Researcher: The target is a gamma-glutamylcyclotransferase family protein from Brachionus.

Target sequence: MPSESNKKPLIKAFFYGTLKRNEPNHNQLKDLKVTFLSEAITVDKYPLIIASDYNIPFLLNKKGYGKHVHGELYLIDDEAKKFLDEFEGVHENLYSDMFIEVVDKKNNQVQRVCAYLLNNFKQDLLDENAVLFENYSSVNPFHKTYEKHKDTPENSACVYNAVKEI

Starting binder: MEEEKKIEQELKEMMREFRERRRSENAGKFAEKLIERLKKLYRKAGNNKELKKELLKLYNRVMDFYSEYFLKKAKQ

Modelled complex:
Amino acid sequence: MPSESNKKPLIKAFFYGTLKRNEPNHNQLKDLKVTFLSEAITVDKYPLIIASDYNIPFLLNKKGYGKHVHGELYLIDDEAKKFLDEFEGVHENLYSDMFIEVVDKKNNQVQRVCAYLLNNFKQDLLDENAVLFENYSSVNPFHKTYEKHKDTPENSACVYNAVKEI
Amino acid sequence: MEEEKKIEQELKEMMREFRERRRSENAGKFAEKLIERLKKLYRKAGNNKELKKELLKLYNRVMDFYSEYFLKKAKQ
């Protein structure tokens, strides 16, 4: 049996978009060591928008602007984190993995958790026409439907160019 | 349109209900019901952009209240 010195600590992660239960990309978690913990709400306000030609939810790193964002807490291992970093394009500077504070709705405790936020984003994403959400849902009528079949690695440059400032 | 007037009337009623019931014991459950009603009306509003804006405004106010409800519980 491996010793405890060979184990890496588990990570709390906050998902606010397509990875949530009953959302289009939740099945990406099926072969990973990922455990649902609870629903959660961000302690600070952040802009949650729908952007790009594929209608992707982005949580923007502009603390204090927007809404308290609803999402889900998960416990993940290091291998799951590596997969999710690739899935979210962290190494291509699309999303950045960051720690934020959330309230765990099950026990009402504040927790510091990993989340994927958009840095260095185009300022016009937050213009006068921007709609800022508190909750993403693929069946929510207030935003356009995510184009899952077009959100592929081959099309990642399109997404990057739609939302990132050079 | 007559459908649009029905939606406008229900929107005014929900605004009144929200003002009256946001301090009630079941404010959280009440907010959840308003959110679902607002989603339904938004779908019915079709191409009426001004009505959709008003529905979205109330939706955002109710969602703000709902989030603050849980944040206050976390401070206790």
């Amino acid at each position: 049996m491996p010793s405890e010195s060979n184990k890496k600590p588990l990570i709390k992660a906050f998902f606010y978009g397509t990875l949530k239960r009953n959302e289009p990309n939740h099945n990406q978690l099926k072969d990973l060591k990922v455990t649902f913990l609870s629903e959660a709400i961000t302690v600070d306000k952040y802009p949650l928008i729908i952007a790009s030609d594929y209608n992707i939810p982005f949580l923007l790193n502009k603390k204090g602007y927007g809404k308290h964002v609803h999402g889900e807490l998960y416990l993940i291992d290091d291998e799951a984190k590596k997969f999710l970093d690739e899935f979210e394009g962290v190494h291509e500077n699309l999303y950045s993995d960051m720690f934020i504070e959330v309230v765990d709705k099950k026990n009402n405790q504040v927790q510091r958790v990993c989340a994927y936020l958009l840095n260095n984003f185009k300022q016009d994403l937050l213009d006068e026409n921007a709609v800022l959400f508190e909750n993403y849902s693929s069946v929510n009528p207030f935003h356009k439907t995510y184009e899952k079949h077009k959100d592929t690695p081959e099309n990642s440059a399109c997404v990057y160019n739609a939302v990132k400032e050079i | 349109m007559e459908e649009e007037k029905k939606i406008e009337q229900e929107l005014k009623e929900m605004m009144r209900e929200f003002r009256e019931r946001r301090r009630s014991e079941n404010a959280g459950k009440f907010a959840e019901k308003l959110i679902e009603r607002l989603k339904k009306l938004y779908r019915k509003a079709g191409n009426n952009k001004e009505l959709k804006k008003e529905l979205l405004k109330l939706y955002n106010r109710v969602m703000d209240f709902y989030s603050e409800y849980f944040l206050k519980k976390a401070k206790q």

Modeller: Every structure and every effect on binding described here is computed, not measured.

Researcher: I'm tempted to drop the variant with phenylalanine in place of the binder's Leu38 in helix 2 and of Met63 and Asp64 in helix 3. Would I miss a better binder?

Modeller: No, drop it; predicted binding declines. In the starting design, Leu38 grazes target Phe142, Met63 rests against target His70 and Glu134, and Asp64 forms a salt bridge with target Lys67. Losing that charge pair could contribute, but the variant cannot be placed reliably, and no single change can be blamed.

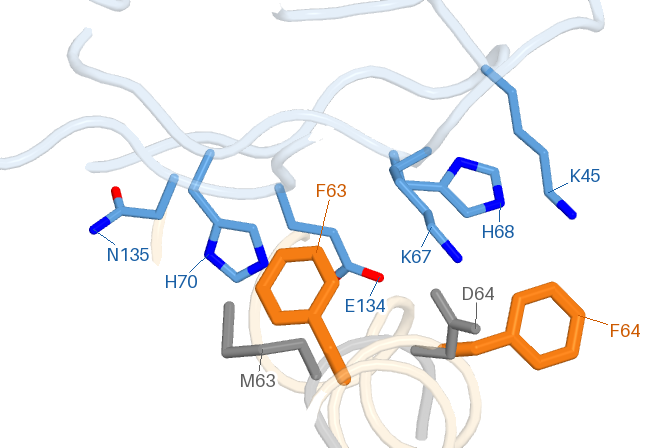
Phenylalanine in place of binder Met63 and Asp64, overlaid on the starting pose, with old side chains gray, new ones orange, and target residues including Lys67, His70 and Glu134 blue. Dashes in these pictures mark polar contacts in a single prediction; some don't hold up in repeat predictions, and the text doesn't count them.

Researcher: What's the likely effect of glycine in place of Leu38 alone?

Modeller: Likely no real difference in predicted binding, so Leu38 stays. Its light touch on target Phe142 may matter little, though this variant's pose is also uncertain.

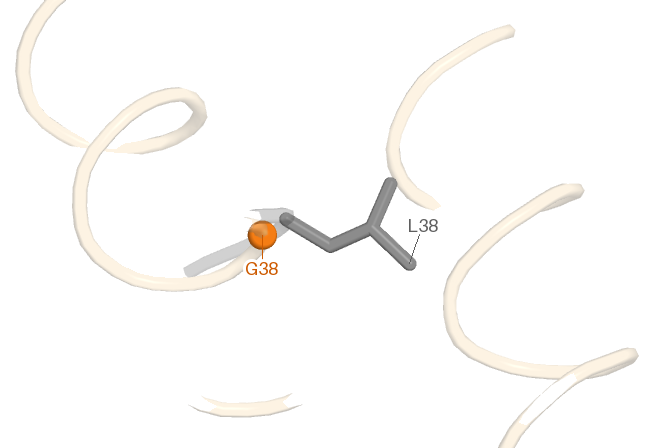
Glycine in place of binder Leu38, with no target residue near enough to draw.

Researcher: Tell me if phenylalanine in place of Leu56, in the binder's helix 3, compromises binding.

Modeller: It doesn't; it is predicted to strengthen it. Leucine reaches only target Phe142, whereas the ring also meets target Val131 and Phe133. The larger nonpolar surface probably covers this hydrophobic patch more fully. This becomes the working design.

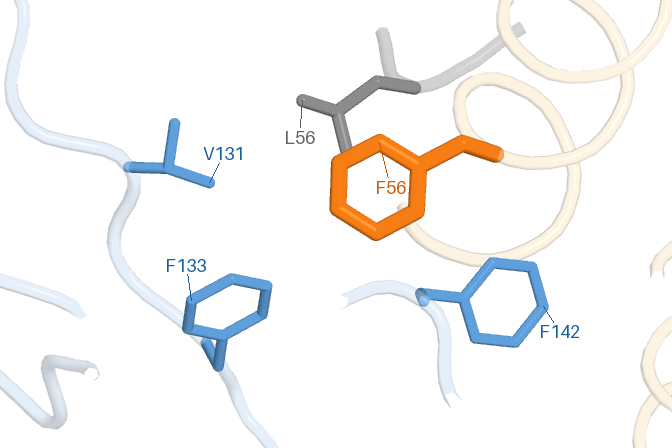
Phenylalanine in place of binder Leu56, beside target Val131, Phe133 and Phe142.

Researcher: With phenylalanine in place of Lys75, at the end of helix 3, does the variant bind less or more avidly than the working design?

Modeller: More avidly, by the prediction. Lysine has no lasting contact with the target, while phenylalanine settles against target Val43 and Val110. Those nonpolar side chains suit a ring, which seems to anchor the helix end. The change is kept.

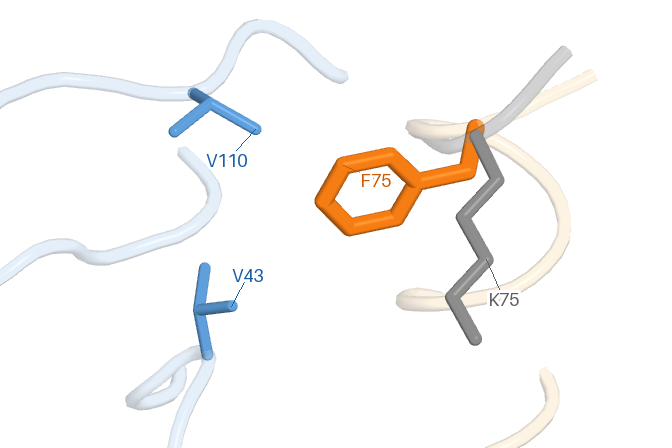
Phenylalanine in place of binder Lys75, beside target Val43 and Val110.

Researcher: Would I miss a better binder by skipping valine in place of Tyr42, in the binder's helix 2?

Modeller: No, skip it; modelled binding declines. Tyrosine lies against target Pro141 and Phe142, and valine holds neither. Farther away, binder Tyr66 loses a hydrogen bond to target Lys105, and binder Leu71 comes off target Val43. Valine appears to give up packing with nothing in return.

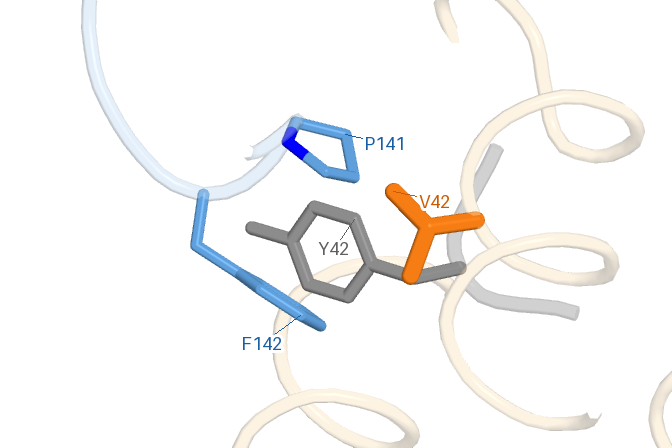
Valine in place of binder Tyr42, with target Pro141 and Phe142.

Researcher: What's the likely effect of glycine in place of Tyr42?

Modeller: A predicted gain in binding, and it joins the working design. Glycine only brushes target Pro141 and Phe142, but binder Lys52 now hydrogen-bonds to that proline's backbone, and binder Leu55 meets that phenylalanine. Removing the side chain altogether may let the target loop settle against helix 3 in a way that branched valine doesn't allow.

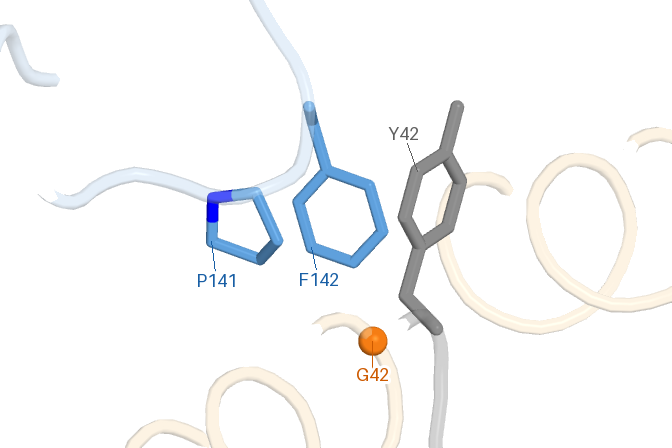
Glycine in place of binder Tyr42, with target Pro141 and Phe142.

Researcher: Tell me if tyrosine in place of the binder's Phe56 compromises binding.

Modeller: Yes, predicted binding is compromised, so Phe56 stays. Both rings contact target Val131, Phe133 and Phe142, so the contacts alone don't explain it. One possibility is that the added hydroxyl is costly to bury in a hydrophobic patch.

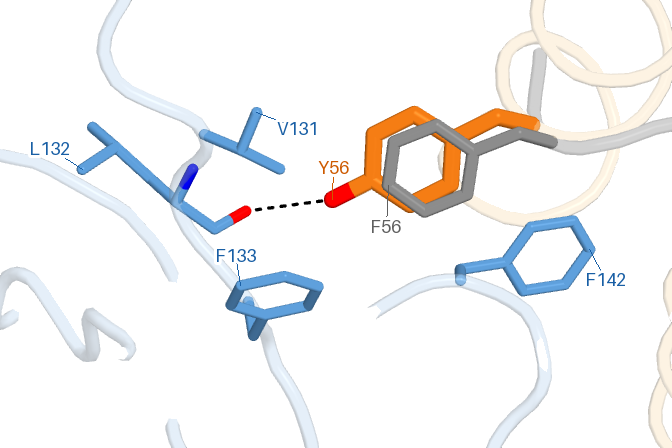
Tyrosine in place of binder Phe56, with target Val131, Leu132, Phe133 and Phe142.

Researcher: In the binder's helix 2, take glutamine in place of Glu32 and Lys39, and tyrosine in place of Leu38. Does that bind less or more avidly?

Modeller: Far less avidly, as modelled, and the working design stands. Lys39 lies against target Pro141, whereas Gln39 only skims target Ser137. Gln32 gains a faint touch on target Glu39, and Tyr38, like leucine, hardly reaches target Phe142. Binder Lys52 gains packing on that ring, but binder Tyr59 loses it, and binder Tyr66 lets go of target His70 and Lys105. Those losses suggest a shifted interface, which can't be traced to one change.

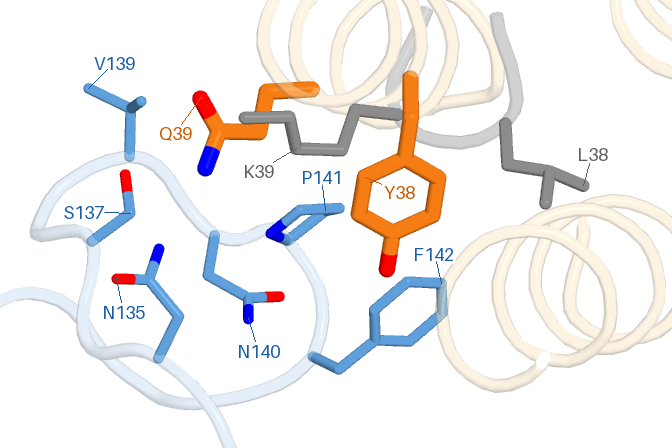
Glutamine in place of binder Lys39 and tyrosine in place of Leu38, with target residues including Ser137, Pro141 and Phe142.

Researcher: I'm tempted to drop a variant with glutamate in place of Gln9, leucine in place of Met14 and glutamine in place of Met15 in the binder's helix 1, plus isoleucine in place of Leu71 in helix 3. Would I miss a better binder?

Modeller: No, it is expected to bind about the same, and it isn't carried forward. The helix 1 positions make no steady contact with the target before or after. Ile71 keeps leucine's contact with target His68 but loses the one with target Val43, at no evident net cost in this combination.

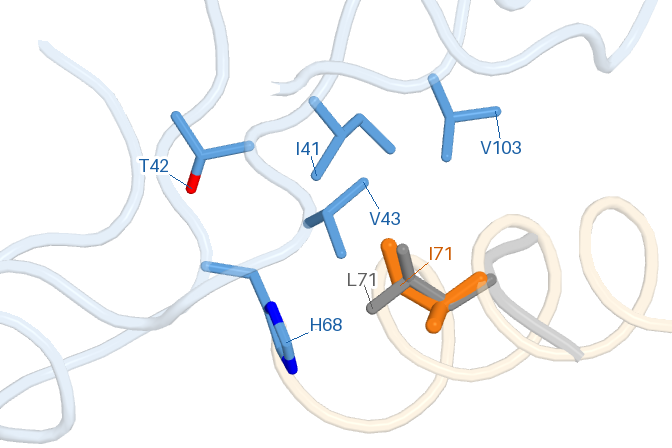
Isoleucine in place of binder Leu71, with target residues including Val43 and His68.

Researcher: What's the likely effect of leucine in place of Lys39 in the binder's helix 2, with glutamine in place of Asn60 and tyrosine in place of Phe70 in helix 3?

Modeller: Likely a gain in computed binding, and all three are kept. Leu39 trades lysine's contact with target Pro141 for target Asn140 and Phe142. Asn60 scarcely reaches target Lys67 and Glu134, while the longer glutamine hydrogen-bonds to that glutamate and to the backbone of target Leu132. Tyr70 sits on target Ile41 and Lys105 as phenylalanine does. Binder Asp64 and Ser67 lose their hydrogen bonds to target Glu134. The new contacts plausibly outweigh that, though the credit can't be divided among the changes.

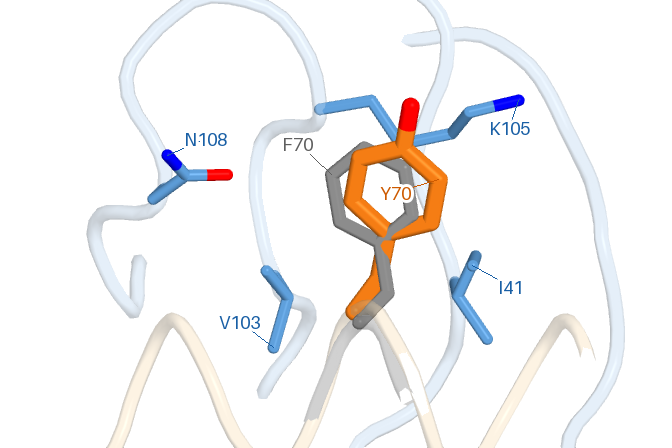
Tyrosine in place of binder Phe70, with target Ile41, Val103, Lys105 and Asn108.

Researcher: Tell me if glutamate in place of Lys6, in the binder's helix 1, compromises binding.

Modeller: No, predicted binding is about the same. Neither residue engages the target, which probably explains why reversing the charge does so little. Lys6 stays.

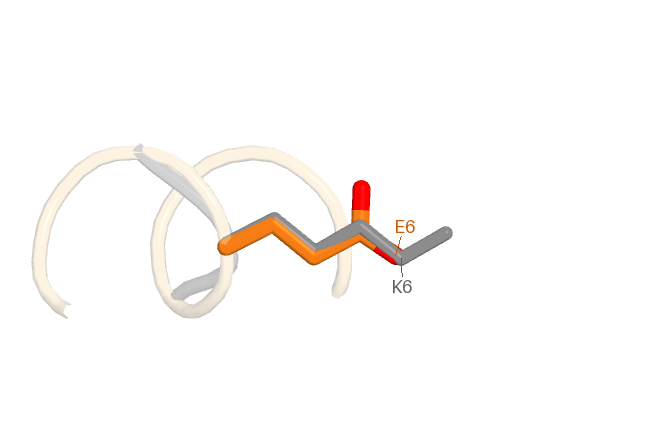
Glutamate in place of binder Lys6, with no target residue close enough to show.

Researcher: With leucine in place of Ala74, late in helix 3, does the binder hold on less or more avidly?

Modeller: Less avidly, the prediction says, so Ala74 stays. Alanine rests on target Val103, and leucine also reaches target Asn108. Contacts appear elsewhere, including a salt bridge from binder Glu68 to target Lys45. But binder Gln60 loses its hydrogen bond to target Glu134, and binder Leu71 and Lys73 come off target Val43 and Asn108, respectively. The extra bulk may nudge the helix out of its better fit.

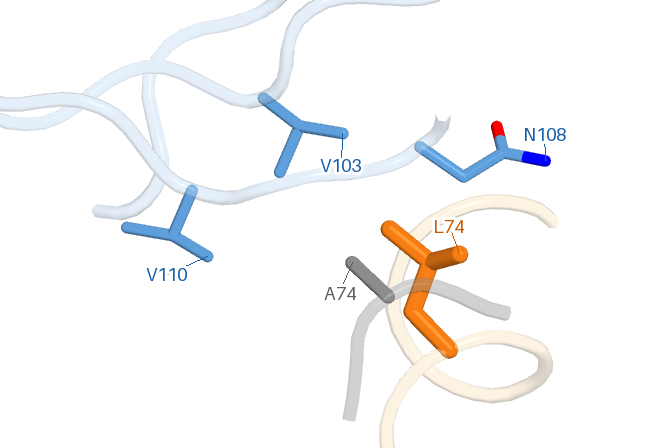
Leucine in place of binder Ala74, with target Val103, Asn108 and Val110.

Researcher: Suppose I drop the variant with asparagine in place of the binder's Gly42 and, in helix 3, isoleucine in place of Leu55, asparagine in place of Asp64 and valine in place of Tyr66. Would I miss a better binder?

Modeller: No, drop it; expected binding declines. Asn42 and Ile55 both contact target Phe142, but binder Arg43 loses its packing on target Pro141, and binder Lys52 its hydrogen bond there. Asn64 gives up the salt bridge to target Lys67, while escaping a like charge at target Glu134 and gaining a backbone hydrogen bond to it. Binder Gln60 loses its own bond to that glutamate. Val66 keeps target His70 but lacks tyrosine's packing and hydrogen bond with target Lys105. Gains elsewhere, such as a salt bridge from binder Glu32 to that lysine, apparently don't compensate. No one change is isolated.

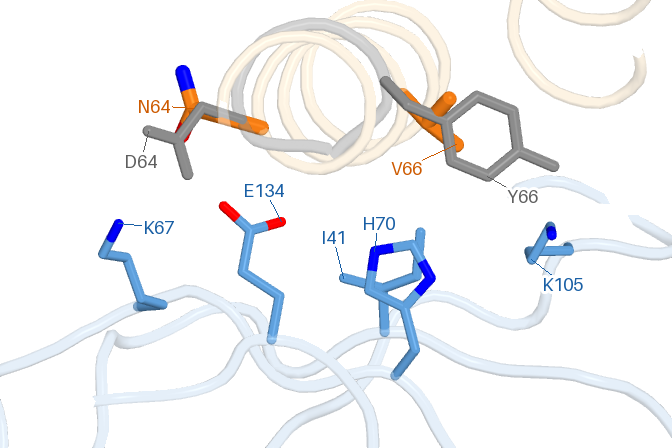
Valine in place of binder Tyr66 and asparagine in place of Asp64, with target residues including Lys67, His70, Lys105 and Glu134.

Researcher: What's the likely effect of valine in place of Glu4 in the binder's helix 1, proline in place of Arg22 in a loop, and glutamine in place of Arg61 and isoleucine in place of Leu71 in helix 3?

Modeller: A gain in binding is predicted, and all four enter the working design. Positions 4, 22 and 61 have no steady target contact either way. Ile71 again keeps target His68 and loses target Val43, while binder Leu39 picks up target Pro141. These contacts don't clearly explain the gain, and Ile71 also occurs in a variant that makes no difference.

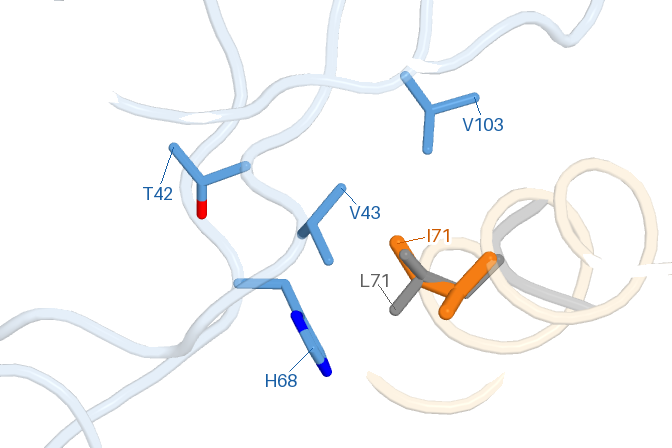
Isoleucine in place of binder Leu71, with target Thr42, Val43, His68 and Val103.

Researcher: Does glutamate in place of Lys5, in the binder's helix 1, compromise binding?

Modeller: No, modelled binding is essentially unchanged. Neither side chain has a stable partner on the target, and Lys5 stays.

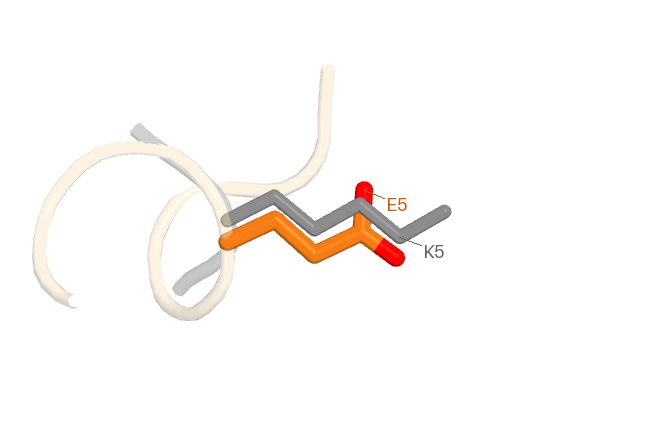
Glutamate in place of binder Lys5, with no target residue within drawing range.

Researcher: With tyrosine in place of Lys73, in the binder's helix 3, does the variant bind less or more avidly?

Modeller: Less avidly, as computed, so Lys73 stays. Both residues lie against target Asn108, and the contacts leave the loss unexplained. A flexible, charged side chain may suit that polar spot better than a rigid ring.

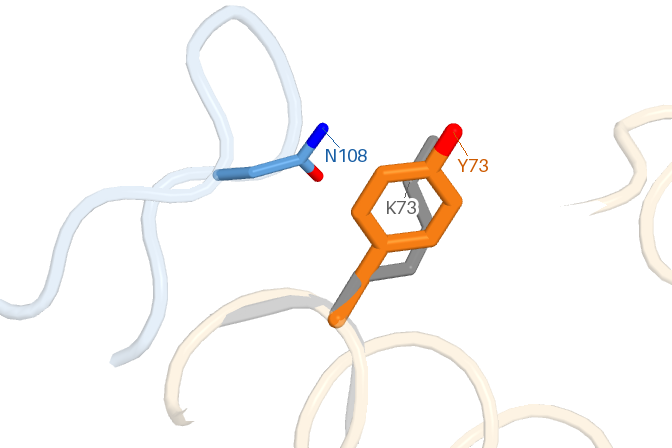
Tyrosine in place of binder Lys73, beside target Asn108.

Researcher: Which design comes out best overall?

Modeller: The working design carrying Val4, Pro22, Leu39, Gly42, Phe56, Gln60, Gln61, Tyr70, Ile71 and Phe75. It is predicted to bind far better than the start, and its interface is modelled with confidence.

Final binder: MEEVKKIEQELKEMMREFRERPRSENAGKFAEKLIERLLKLGRKAGNNKELKKELFKLYQQVMDFYSEYYIKKAFQ

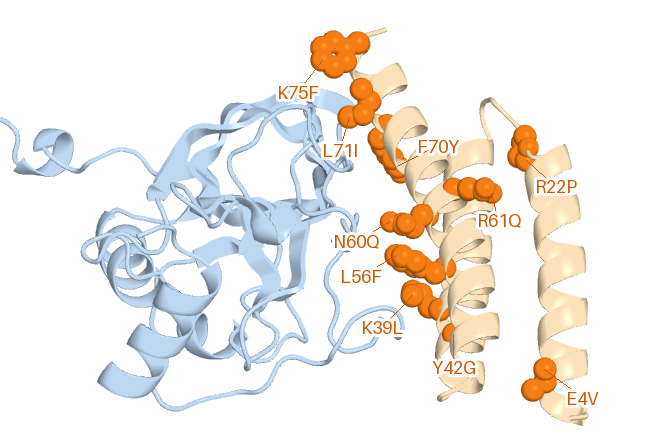
The whole final complex, with the target pale blue, the binder pale orange and side chains that differ from the start as orange spheres.

Researcher: What does this target want from a binder?

Modeller: The predictions favor a helix 3 with two hydrophobic anchors, each supported by a single change: Phe56 against target Val131, Phe133 and Phe142, and Phe75 against target Val43 and Val110. They also favor glycine at binder position 42. The nearby target loop, Val139 to Phe142, takes packing from binder Leu39, Leu55 and Tyr59, and offers its backbone to binder Arg43 and Lys52.

Between the anchors, the favored design mixes hydrogen bonds with packing. Binder Gln60 bonds to target Leu132 and Glu134, and binder Tyr66, Ser67 and Glu68 bond to target Lys105, His70 and His68, respectively. Binder Met63, Tyr70 and Ile71 add nonpolar surface, though the individual worth of these middle positions is less certain.

The predictions argue against tyrosine at binder position 56 or 73, valine at 42, and leucine in place of the small Ala74. Combinations that disturb binder Tyr66's hold on target Lys105 also fare poorly, so that contact looks worth preserving.